Editing a minibinder against L-threonylcarbamoyladenylate synthase

The target, L-threonylcarbamoyladenylate synthase from Actinomycetes: MRCVSERFDFTGDELAPAYRAAVDAIEAGDLVVLPTDTVYGLAADAFKSDAVQRLLDAKGRGRDMPPPVLISVVESLDALATDVPEAGRKLCEKFWPGPLTVICHAQGSLMWDLGETQGTVALRVPDHENTRELLSRTGPLAVSSANKSGQAAALDVYDAEEQLGDAVAVYLDGGEVTGGEPSTIIDITTETPRVIRLGALTLAQLREVVPEVTADDEPSVETPAEDQPAEAVADDKPSEDKPAEVVADEKPAEPTEVSKDASKQDEKPVNPDVRPAD

The starting 93-residue minibinder: QSEEREARRERLQERLIRLLRRLQRAARAGNPEEARELFREFERVILELRRLNEDDEERQPRDSREERRRRARDGDDDYEDYFRRLRRRRDDQ

The binder's first helix lies across target M111, F47, P140 and V73 and reaches a charged helix bearing E129, R132 and E133. Its second helix meets target D78, A79 and the loop from Q107 to L110, while its fourth extends toward target I103. All structures here, and all gains, losses and ties, are estimated by computation rather than measured. Each candidate is made from and compared with the template, the best design so far. Edits always refer to binder residues.

Candidate 1. Q13->W in helix 1 with L49->S in helix 2 gives a far poorer predicted binder. In the template, Q13 rests against target M111 and hydrogen-bonds to its backbone, while L49 touches target S109. The candidate cannot be placed reliably, so its contacts are unknown. Replacing the amide with a bulky ring or shrinking the leucine could each be responsible.

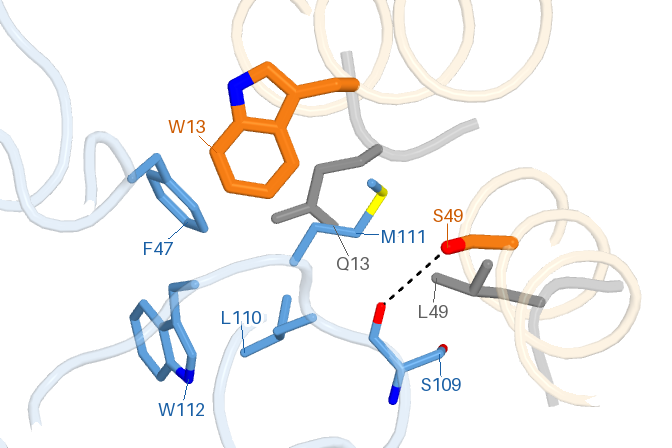
Q13->W and L49->S near target S109, M111 and W112, with old side chains gray, new ones orange and target residues blue. Each close-up shows one of several predicted models, with close polar atoms joined by dashes; the description keeps to bonds found in a majority of the models.

Candidate 2. L23->Y in helix 1 is predicted to destabilize the complex greatly. The leucine lies against target E75, and no dependable arrangement emerges with tyrosine. A plausible inference is that the longer, rigid ring does not fit there.

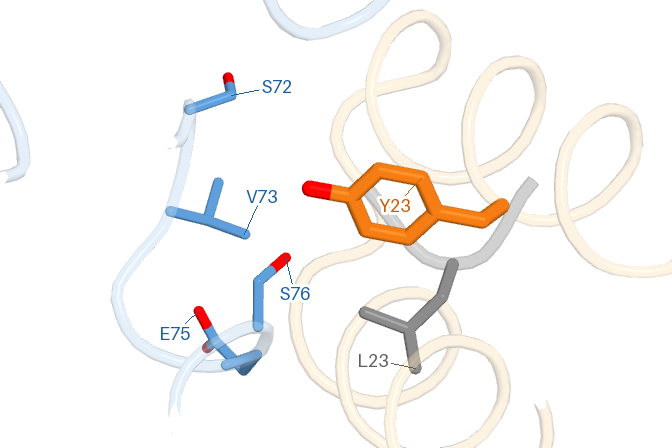
L23->Y laid onto the earlier design's pose, beside target S72, V73, E75 and S76.

Candidate 3. With R28->I in helix 1, the design is predicted to bind far worse. The arginine runs along target V73, R132 and E133 and forms salt bridges with E129 and E133. The new complex is too uncertain to inspect, but isoleucine, which branches close to the backbone, offers neither that reach nor that charge.

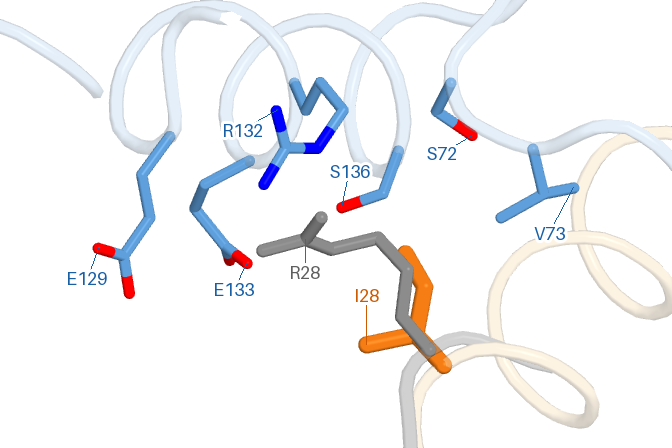
R28->I among target V73, E129, R132 and E133.

Candidate 4. I46->L in helix 2 yields a better predicted binder. Isoleucine touches target Q107, S109 and L110, whereas leucine keeps Q107 and S109 in a shifted pose. These contacts do not explain the gain, though moving the side chain's branch outward may help the helix settle against the loop. The edit enters the template.

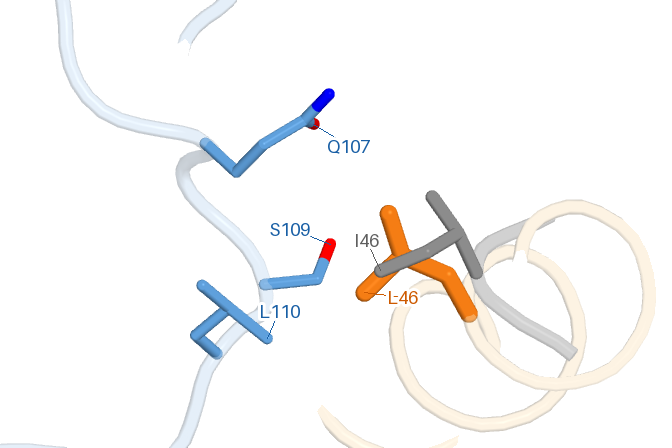
I46->L beside target Q107, S109 and L110.

Candidate 5. R28->M in helix 1 with F83->W in helix 4 is predicted to bind about as well as the template. Methionine keeps target V73 and R132 but gives up the salt bridges. Binder F83 touches target I103, and tryptophan adds D187 and I196. As the pose shifts, binder Q24 and R90 also gain contacts. Either a long, flexible chain suffices at position 28 or gains elsewhere offset a loss. Neither edit is kept.

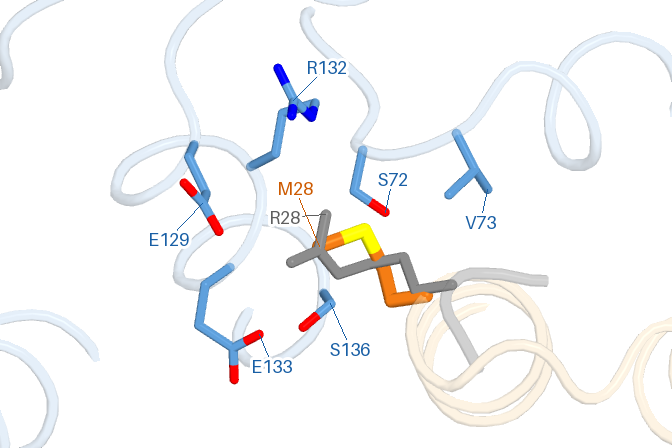
R28->M with target V73, E129, R132 and E133.

Candidate 6. E66->D in helix 3 leaves predicted binding essentially unchanged. Neither acid touches the target consistently, which probably explains why shortening it matters little. The pose shifts and binder L86 leaves target I196 at no evident cost. The template stands.

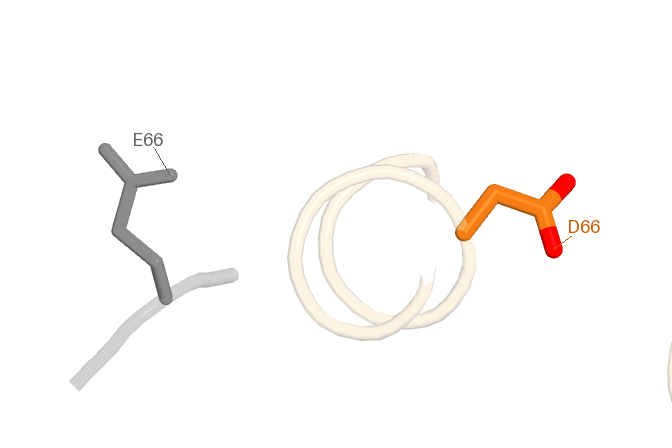
E66->D, with the old binder laid onto the new pose and no target residue near enough to draw.

Candidate 7. R28->K in helix 1 and E80->D in helix 4 together are predicted to destabilize the complex. Lysine retains contact with target R132 and the salt bridge to E133 but loses V73 and E129. Binder L86 also leaves target I196. Position 80 has no lasting contact before or after, so the shorter reach at 28 is the likelier cause, although it is not isolated.

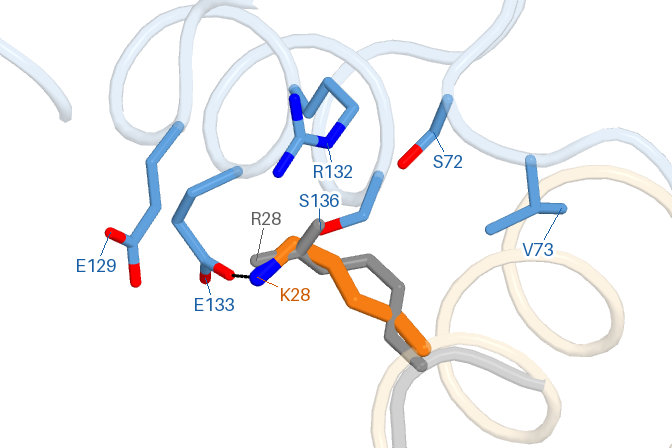
R28->K near target V73, E129, R132 and E133.

Candidate 8. R25->Q in helix 1 makes an equivalent predicted binder. In this template the arginine simply leans on target S136, so there is no salt bridge to lose. Glutamine keeps that contact and adds a hydrogen bond to the S136 backbone. Binder R21 gains target R137 while binder L86 loses target I196. The edit is not carried forward.

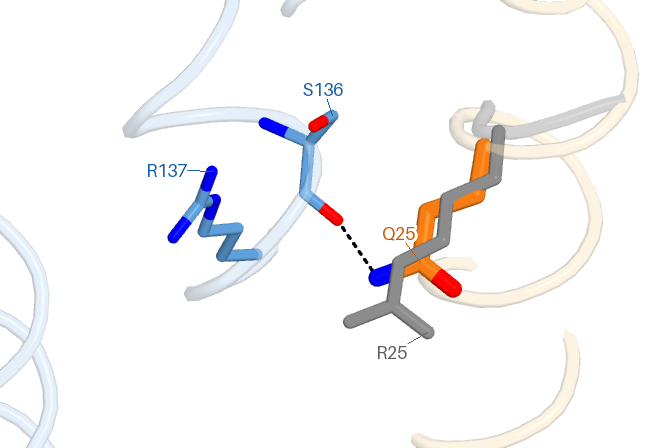
R25->Q next to target S136 and R137.

Candidate 9. E66->K in helix 3 is predicted neither to stabilize nor to destabilize the complex appreciably. Like glutamate, lysine makes no steady contact. Tolerance of both shortening and charge reversal suggests that this position contributes little to the interface. The template keeps E66.

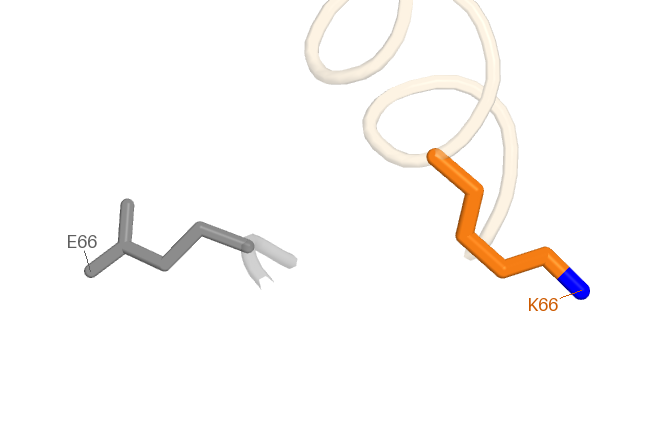
E66->K, with the old binder laid onto the new pose and no target residue within drawing range.

Candidate 10. With R87->N in helix 4, predicted binding stays about level. The arginine has no regular partner, whereas asparagine touches target R197. Binder L86 again loses target I196, so the changes may cancel, or both may be unimportant. The template keeps R87.

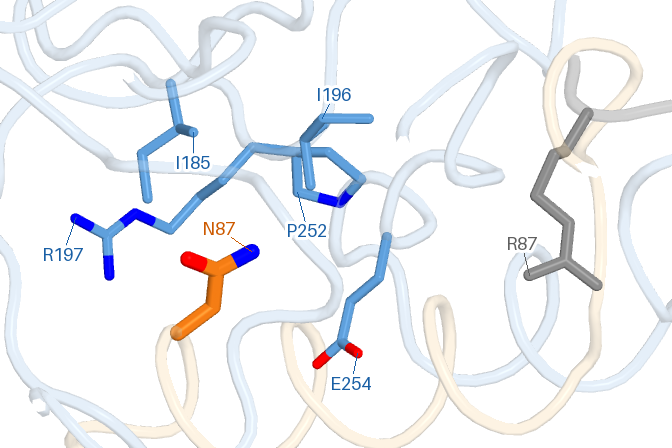
R87->N near target I185, I196 and R197, with the old binder laid onto the new pose.

Candidate 11. Q24->A with A27->V, both in helix 1, is predicted to stabilize the complex. Glutamine hydrogen-bonds to target S76 and the backbones of S72 and L135, while alanine only touches S136. Valine meets the same target V73 and E75 as the alanine it replaces, with more nonpolar surface. The binder adopts a different pose, so less bulk at 24 and more at 27 may seat the helix well enough to outweigh the lost hydrogen bonds. Neither edit can be credited alone, and both join the template.

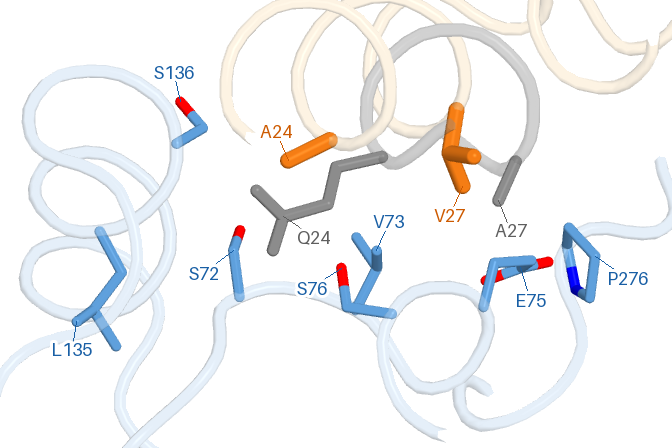
Q24->A and A27->V facing target S72, V73, E75, S76 and S136.

Candidate 12. D78->Q and Y79->I in helix 4 produce a comparable predicted binder. Neither original residue holds a contact in the current template, and both replacements reach target Q118. Binder E80 gains a salt bridge with target R194, and binder F83 meets target I103 and D187. The added contacts bring no clear benefit, and the edits are dropped.

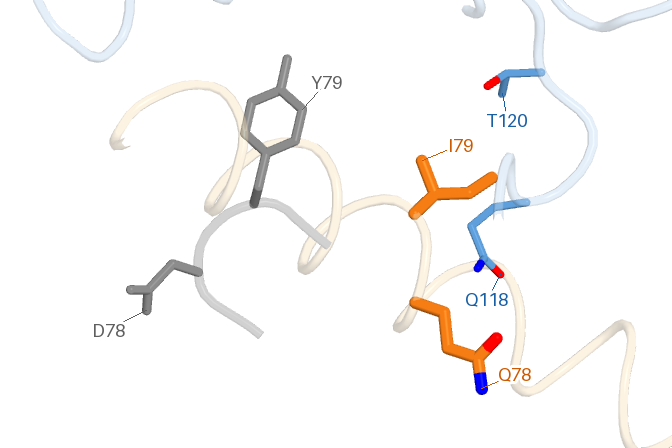
D78->Q and Y79->I near target Q118 and T120, with the old binder laid onto the new pose.

Candidate 13. Combining L49->R in helix 2 with Y79->D in helix 4 gives a poorer predicted binder. Arginine keeps the leucine's contact with target S109 and adds M111, while position 79 has no stable partner in either form. Placing a charge beside nonpolar methionine may be costly, but the contacts do not settle which edit is responsible.

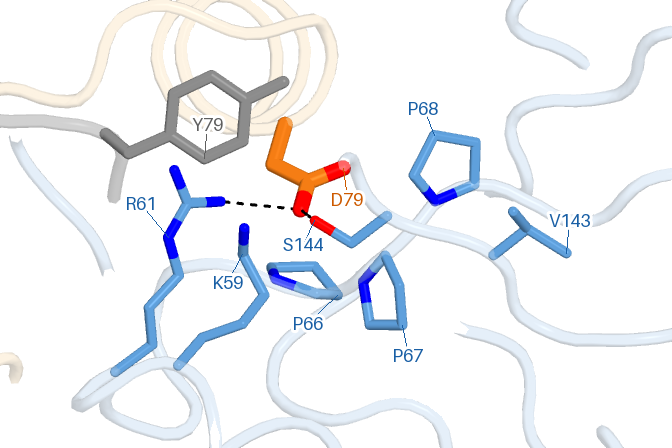
Y79->D near target K59, R61 and P66, with the old binder laid onto the new pose.

Candidate 14. L20->R in helix 1 with R87->Y in helix 4 is predicted to bind much worse. The leucine nestles among target F47, L80 and P140, whereas R87 has no persistent contact. No trustworthy pose results. Since position 87 tolerates asparagine, forcing a charge into the hydrophobic patch is the likelier problem, though the tyrosine is not tested alone.

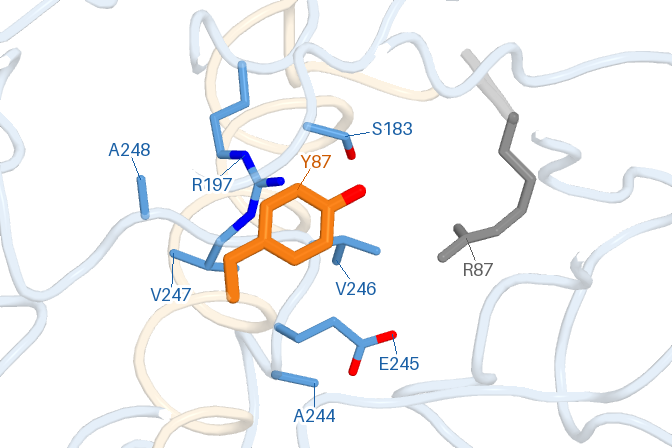
R87->Y laid onto the earlier design's pose, near target S183, R197 and V246.

The best design carries I46->L, Q24->A and A27->V and is a far better predicted binder than the start, with a confidently modelled interface: QSEEREARRERLQERLIRLLRRLARAVRAGNPEEARELFREFERVLLELRRLNEDDEERQPRDSREERRRRARDGDDDYEDYFRRLRRRRDDQ

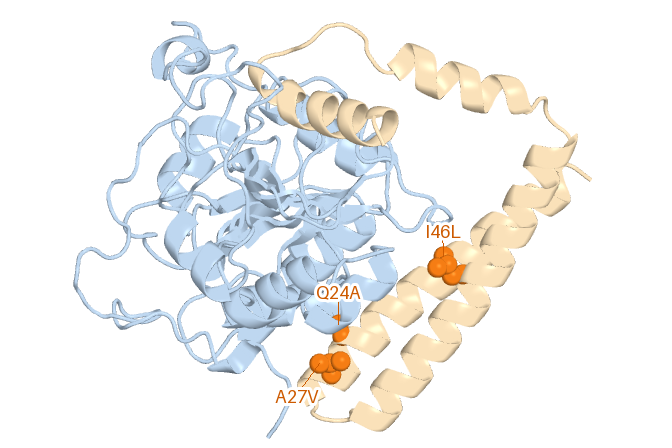
The final complex, with the target pale blue, the binder pale orange and side chains that differ from the start as orange spheres.

The predictions favor an interface carried by binder helices 1 and 2. On helix 1, they favor nonpolar I17 and L20 around target F47, glutamine at 13 to bond with the target M111 backbone, leucine at 23, and small A24 paired with V27 along target S136, V73 and E75. Position 28 appears to need a long side chain that reaches target V73, and arginine also pairs with target E129 and E133. On helix 2, they favor leucines at 46 and 49 against the target loop around S109. Binder F39 and F42 cover target A79, although they, like I17, are never varied.

The predictions argue against tyrosine at binder position 23 and isoleucine at 28. Less certainly, because the edits come in pairs, they disfavor arginine at 20 or 49, lysine at 28, and tryptophan at 13 combined with serine at 49. Changing position 66 or adding contacts from helix 4 offers little predicted gain.